# Fitting a helical minibinder to YciE

A helical protein surface poses a problem of shape and solvation. Where alanines lie among aromatic and methionine side chains, the relief is uneven and nonpolar, and a partner must follow it while accommodating nearby charges. The target here, the ferritin-like metal-binding protein YciE from Actinomycetes, has such a surface, and the partner is a 64-residue minibinder.

Target sequence: MTAREKVIDWLNDAHAMERALEEVLQRHAKDAEGEAEVQARIERHIDETRGQAETVRGCIESLGGDVSGSKDAFAKMFGAMQGMANRPMADTMLKNALADFAAEQFEIACYRALIVACQEIGEEDVAFRLTDILHEEESMAQFLDQHLPGAVRAALVDSQ

Starting binder: MSGVEALFELIDQFKDSEIFDNVTPEIALAFAFFLNTVDYSEDYSEEEVEERFEEFEEYVRENL

Backbone model:
Amino acid sequence: MTAREKVIDWLNDAHAMERALEEVLQRHAKDAEGEAEVQARIERHIDETRGQAETVRGCIESLGGDVSGSKDAFAKMFGAMQGMANRPMADTMLKNALADFAAEQFEIACYRALIVACQEIGEEDVAFRLTDILHEEESMAQFLDQHLPGAVRAALVDSQ
Amino acid sequence: MSGVEALFELIDQFKDSEIFDNVTPEIALAFAFFLNTVDYSEDYSEEEVEERFEEFEEYVRENL
């Protein structure tokens, strides 16, 4: 397998990752009704995620690949982050924030790696596009990081 | 292998693991942060990648 073919395979993982995440964020936006700032940020990130999937598809095609692969493993991983299976819905907003933060960290790791890979094979235009995606993921991770302490405190106050 | 290959190999090992079969919110969060420890400027042997994943598995068993 050539270096280019490996990068195409890894970009397909990123594309599958984005498709899986969009579904998760749609549920979390619905759960955030009544938390206007959080809901608006999640809704904006859904739009970002859709654009990222289209950008990654364009990158794959520009390298001579085709979009392929299954989102099933990433959907399972992100679904586990939510803790939805067989769990009470108490503290839903805290659990969603933790799951979303974990998902962003996972994506940041993948895109940082992909940027290096694309630079190593001389695909600077692809690396540039992925850097824009990385900045969006870092911005969302920063938002979630700033919100997590408040979500924890709210959950503890309600338990009193 | 490169740090990039190591990151994606760790993802593959996780997806194939018994830990992933029984994945919980805490395990998924821990794995996401674990991936951020990979240094993309470094080269890794296959043995080093396997050892890193085993250390992650041990962390999960002891703490999660």

All structures and outcomes are computed, and none has been confirmed by experiment. Each mutant carries one substitution in the binder and is compared with the parent, the best design up to that point.

## 1. V23L

Binder Val23 lies in a loop, and its contacts are unknown because the starting design has no reliable placement on the target. Following V23L, the binder is predicted to bind about as tightly as the parent. One extra methylene leaves the placement unresolved, and the parent stays.

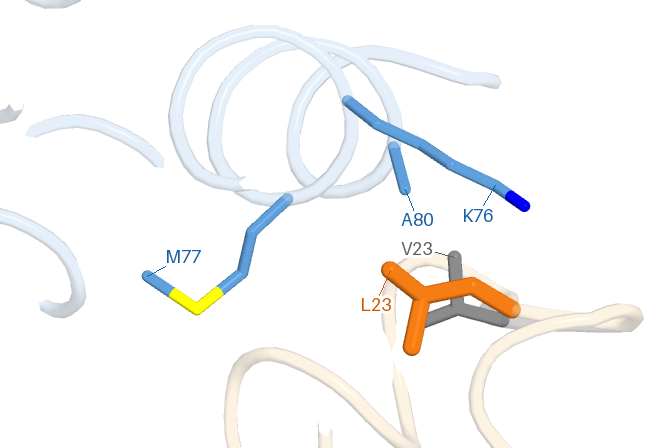
V23L near target Lys76, Met77 and Ala80, with the old side chain gray, the new one orange and target residues blue. These views use one predicted model apiece and draw its polar contacts as dashes; the discussion ignores those that don't recur across predictions.

## 2. F8M

F8M exchanges an aromatic ring in helix 1, with no assignable target partner, for a flexible thioether. Predicted binding worsens. The mutant also lacks a dependable pose, so any advantage of the rigid ring is conjecture. Phe8 is kept.

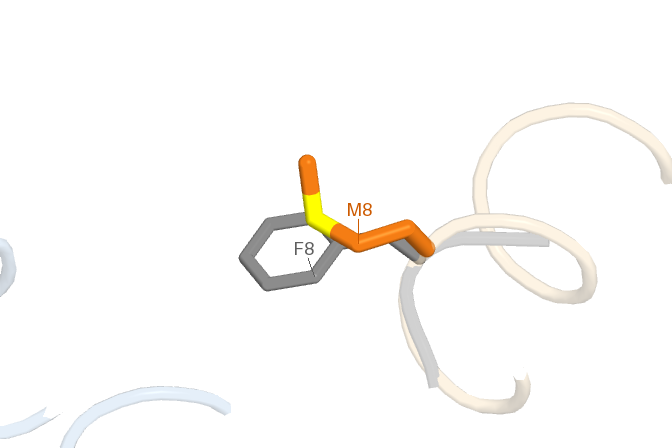
F8M, with the old binder laid onto the new pose and no target residue near enough to draw.

## 3. V4H

Val4, near the start of helix 1 and without established contacts, becomes histidine. According to the structural model, V4H decreases binding. Docking remains uncertain, although the imidazole could be too large or too polar for this position. Valine stays.

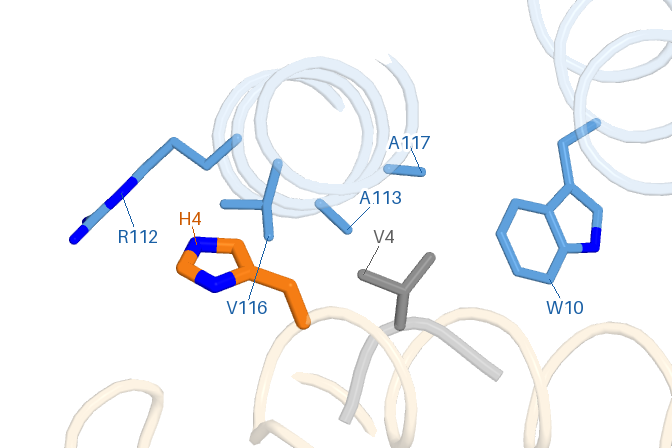
V4H with target Trp10, Arg112, Ala113, Val116 and Ala117.

## 4. F20E

F20E puts a carboxylate in place of a helix 2 ring whose partners are undefined. It makes little difference to predicted binding and is not adopted. Neither design docks convincingly, so the tie is weak evidence that the ring is dispensable.

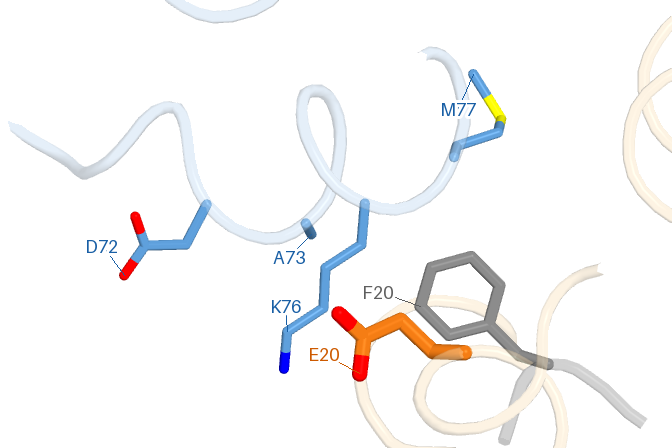
F20E with target Asp72, Ala73, Lys76 and Met77.

## 5. V4L

Val4 of helix 1, still without known partners, becomes leucine. Following V4L, the binder is expected to bind less tightly, and the parent stands. There is no trustworthy interface to inspect, but histidine and leucine are both larger than valine, which suggests limited room.

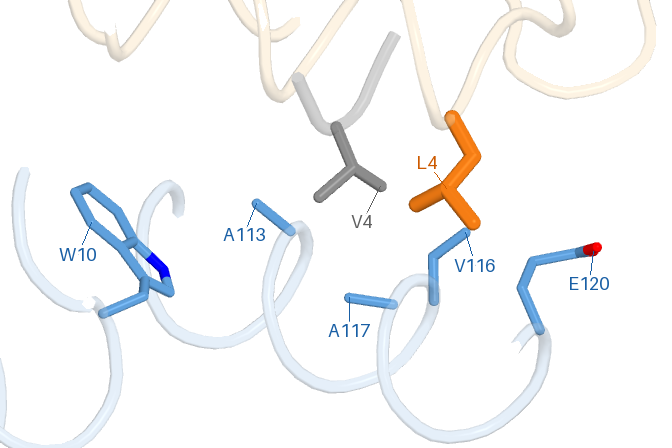
V4L with target Trp10, Ala113, Val116, Ala117 and Glu120.

## 6. Y40M

Tyr40 sits in the loop after helix 3, with contacts undetermined. With Y40M, computed binding roughly holds. Methionine drops the ring and hydroxyl but keeps nonpolar bulk, which may suffice while the binder remains unplaced. Tyrosine is retained.

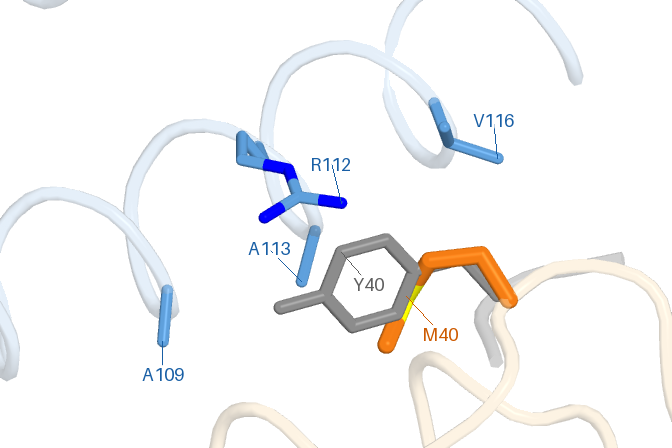
Y40M with target Ala109, Arg112, Ala113 and Val116.

## 7. F8Q

F8Q gives a polar amide to position 8 in helix 1, where the parent's contacts are unresolved. In the model it decreases binding, again without a settled pose. Since nonpolar methionine also falls short, the size or flatness of the ring may matter beyond its hydrophobicity. Phe8 stays.

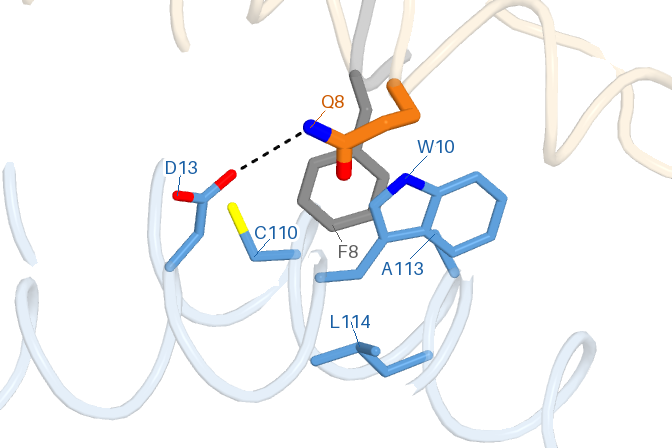
F8Q with target Trp10, Asp13, Cys110, Ala113 and Leu114.

## 8. N36Y

Asn36 in helix 3 has no identifiable target neighbours, and N36Y replaces its small amide with a phenol. This makes predicted binding weaker and is dropped. The added bulk may be unwelcome, but no reliable contacts are available to test that idea.

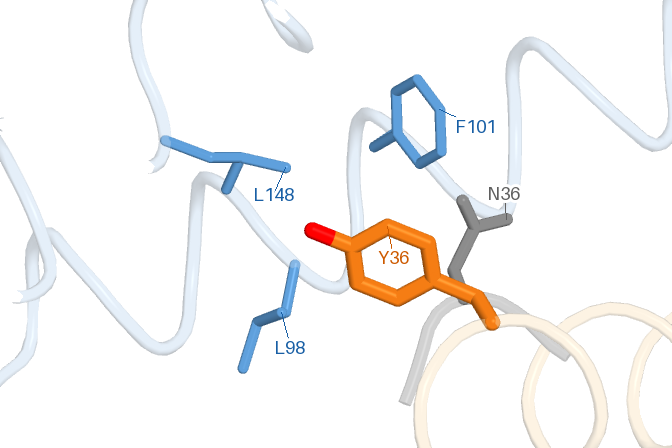
N36Y, with the old binder laid onto the new pose, near target Leu98, Phe101 and Leu148.

## 9. E5D

E5D shortens an acidic side chain in helix 1 whose partners cannot be assigned. Following this substitution, the binder is predicted to bind less tightly, so Glu5 remains. The pose stays uncertain. Aspartate has less reach and a lower helix propensity, and either could contribute.

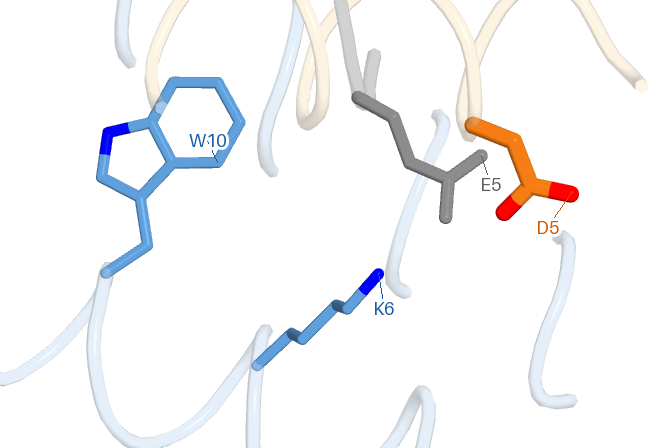
E5D with target Lys6 and Trp10.

## 10. L35A

L35A trims helix 3 residue Leu35, with no established target contact, to a methyl group. Modelled binding is about unchanged, and leucine is kept. A comparison of two unplaced binders says little about what this side chain could do in a defined interface.

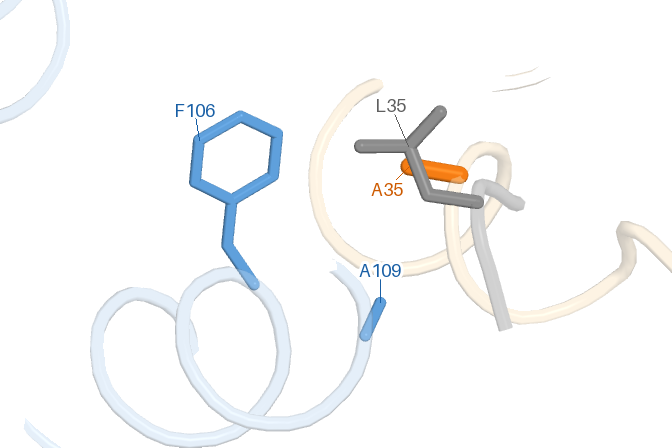
L35A with target Phe106 and Ala109.

## 11. I11T

Ile11 in helix 1, also without known partners, becomes threonine. According to the model, I11T decreases binding and leaves the placement doubtful. Threonine keeps the β-branch but is smaller and polar, so lost nonpolar surface is a plausible cause. Ile11 stays.

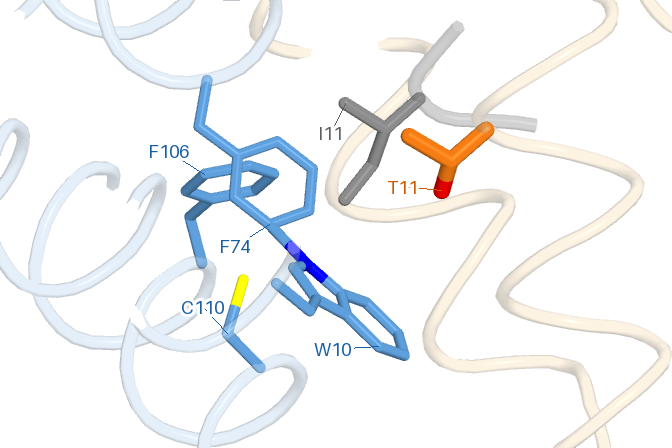
I11T with target Trp10, Phe74, Phe106 and Cys110.

## 12. Y40Q

Y40Q replaces the loop tyrosine, its contacts still unresolved, with an amide. It makes computed binding weaker and is set aside. No firm pose emerges, but the tolerance of methionine and not glutamine hints that position 40 needs nonpolar character.

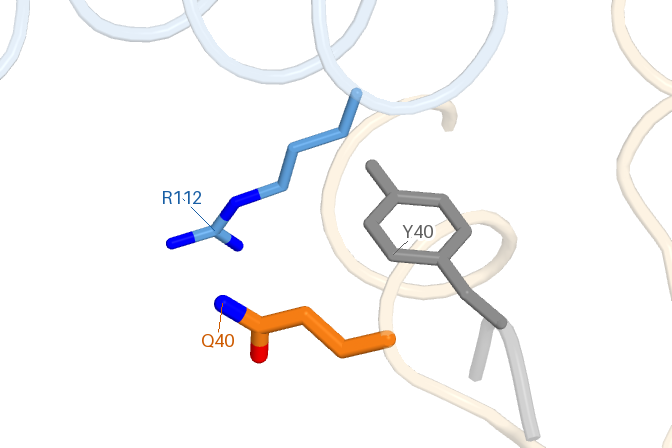
Y40Q, with the old binder laid onto the new pose, near target Arg112.

## 13. K15F

Lys15 in helix 1 has no assignable contacts, and K15F swaps its charged chain for an aromatic ring. Following K15F, the binder is predicted to bind more tightly.

The complex now has a confident pose, with Phe15 against target Ala73, Phe74 and Met77. That patch is nonpolar, so a lysine there would probably pay a desolvation cost, whereas a phenyl ring gains from burial. This mutant becomes the parent.

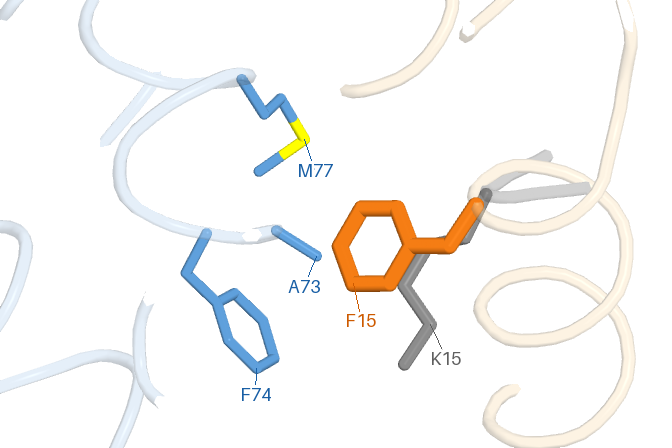
K15F with target Ala73, Phe74 and Met77.

## 14. L7V

Leu7 in helix 1 rests against target Ala109, and L7V shortens it. Predicted binding worsens.

Val7 meets target Ala113 instead, binder Leu35 takes up contact with Ala109, and binder Asp21 loses a backbone hydrogen bond to target Lys76. The shorter, β-branched residue may fill the space less well and shift the binder. Leu7 is kept.

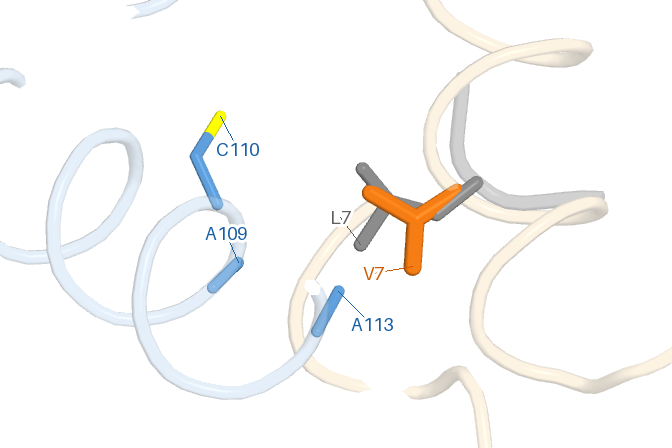
L7V with target Ala109, Cys110 and Ala113.

## 15. E18D

Glu18 in helix 2 makes no persistent contact with the target. According to the model, E18D leaves binding essentially unaffected. Asp18 is equally uninvolved and keeps the charge, which probably explains the tie. The parent is unchanged.

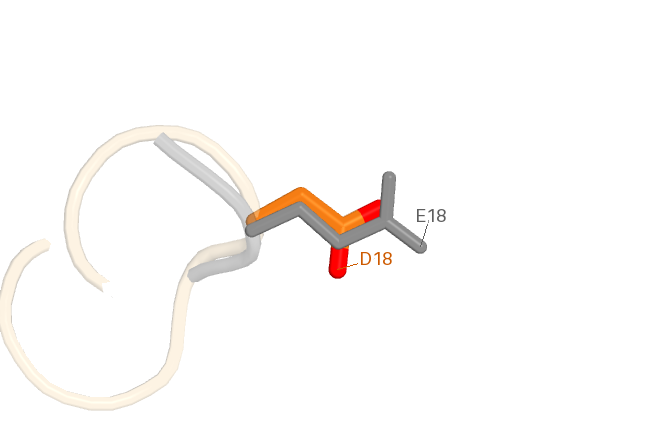
E18D, with no target residue near enough to draw.

## 16. F33E

Phe33 in helix 3 lies against target Phe101, Ala102 and Gln105, and F33E replaces it with a carboxylate. This makes predicted binding much stronger.

Glu33 has no lasting target contact, but the interface rearranges. Binder Leu29 now packs against target Phe101 and Gln105, and binder Pro25 moves from target Gly83 to Leu98. Binder Val23 leaves target Ala80, and a close like-charge approach between binder Asp12 and target Asp13 disappears.

A reasonable inference is that the ring propped helix 3 in a poorer position, while glutamate can face solvent and let the helix settle. A hydrophobic contact can evidently cost more than it gives. F33E joins K15F in the parent.

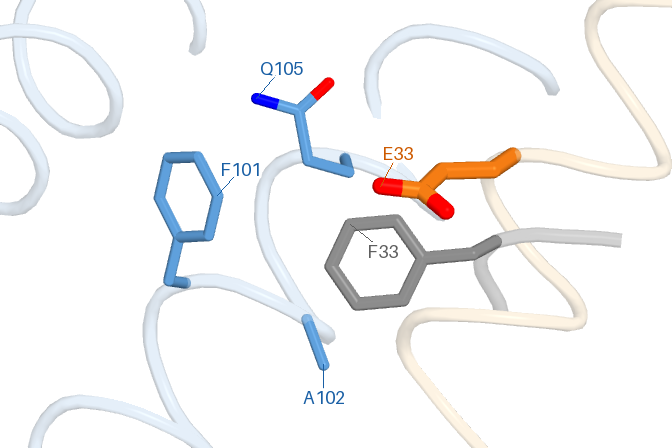
F33E with target Phe101, Ala102 and Gln105.

## 17. N36E

In the current parent, Asn36 of helix 3 only grazes target Gln105, Ala109 and Arg112. Following N36E, the binder is expected to bind far less tightly.

Glu36 forms a salt bridge with target Arg112, while binder Phe20 loses a backbone hydrogen bond to target Lys76. These changes do not readily explain so large a drop. Tyrosine also did worse here, in the starting design, so the position may have little room for anything larger than asparagine. Asn36 stays.

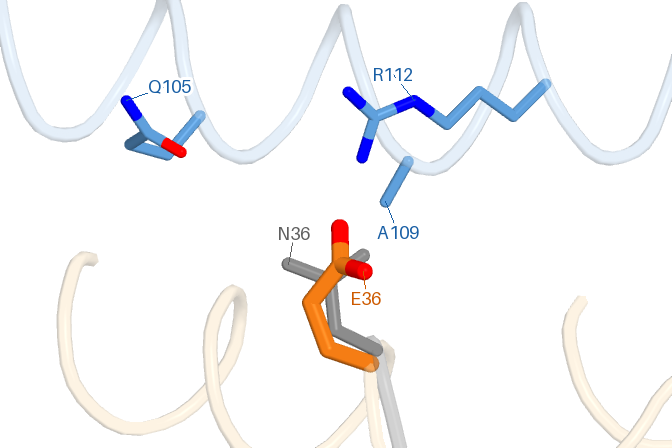
N36E with target Gln105, Ala109 and Arg112.

## 18. A28L

Ala28 in helix 3 makes only glancing contact with target Met77 and Ala102. With A28L, predicted binding improves.

Leu28 packs among target Met77, Met81, Ala102 and Phe106, apparently filling a nonpolar hollow that a methyl group leaves open. Binder Val23 gains contact with target Met77 as binder Phe15 gives it up. Backbone hydrogen bonds between binder Phe20 and target Lys76, and between binder Tyr40 and target Ala109, are lost, but the added burial seems to outweigh them. A28L is carried forward.

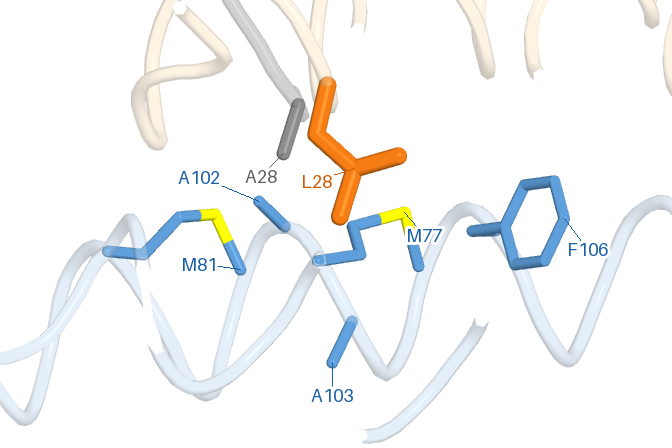
A28L with target Met77, Met81, Ala102, Ala103 and Phe106.

## 19. I19V

Ile19 in helix 2 has no consistent target partner. In the model, I19V leaves binding about the same. Val19 also stays clear of the target, so the missing carbon probably costs nothing at the interface. The parent is retained.

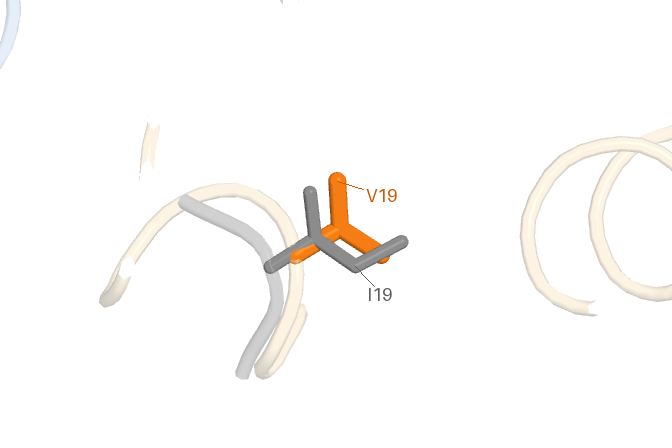
I19V, with no target residue near enough to draw.

## What the predictions favor

The best design combines K15F, F33E and A28L. It has a confidently modelled interface and far better predicted binding than the start.

Final binder: MSGVEALFELIDQFFDSEIFDNVTPEILLAFAEFLNTVDYSEDYSEEEVEERFEEFEEYVRENL

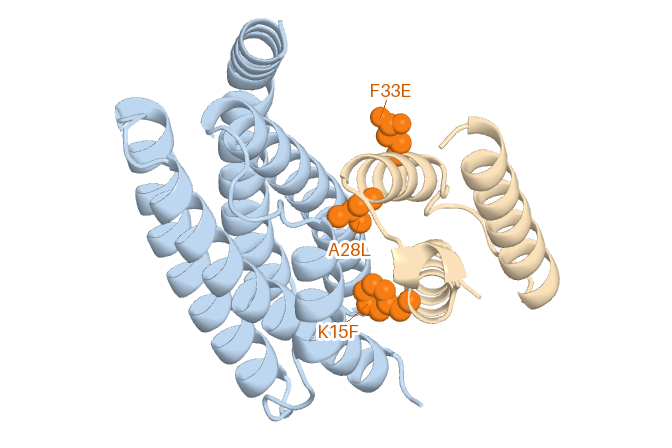
The final complex, with the target pale blue, the binder pale orange and side chains that differ from the start as orange spheres.

The predictions favor broad nonpolar coverage of the target's helices. Binder Leu28, Ile11, Phe31, Ala32 and Leu35 converge on target Phe106, with the leucine at 28 also reaching Met77 and Met81. An aromatic ring at binder position 15 suits target Ala73 and Phe74. Binder Phe20 and Val23 cover target Met77, while binder Pro25 and Leu29 extend the interface to target Leu98 and Phe101.

At the other end, binder Val4 and Phe8 pack against target Trp10 and Ala113, with binder Leu7 also on Ala113. The comparisons, mostly made before a pose was established, favor a small branched residue at 4, an aromatic at 8, leucine at 7, isoleucine at 11 and nonpolar bulk at 40. Binder Tyr40 lies on target Arg112, Ala113 and Val116 and hydrogen bonds to the Ala113 backbone. Binder Glu5 and Asp21 form salt bridges with target Lys6 and Lys76, respectively, while binder positions 18 and 19 tolerate conservative changes.

The predictions disfavor lysine at binder position 15, phenylalanine at 33, where glutamate stays out of the interface, and larger residues at 36, even one that pairs with target Arg112. They favor hydrophobic bulk where it fills a hollow and lets the neighbouring side chains sit against the target.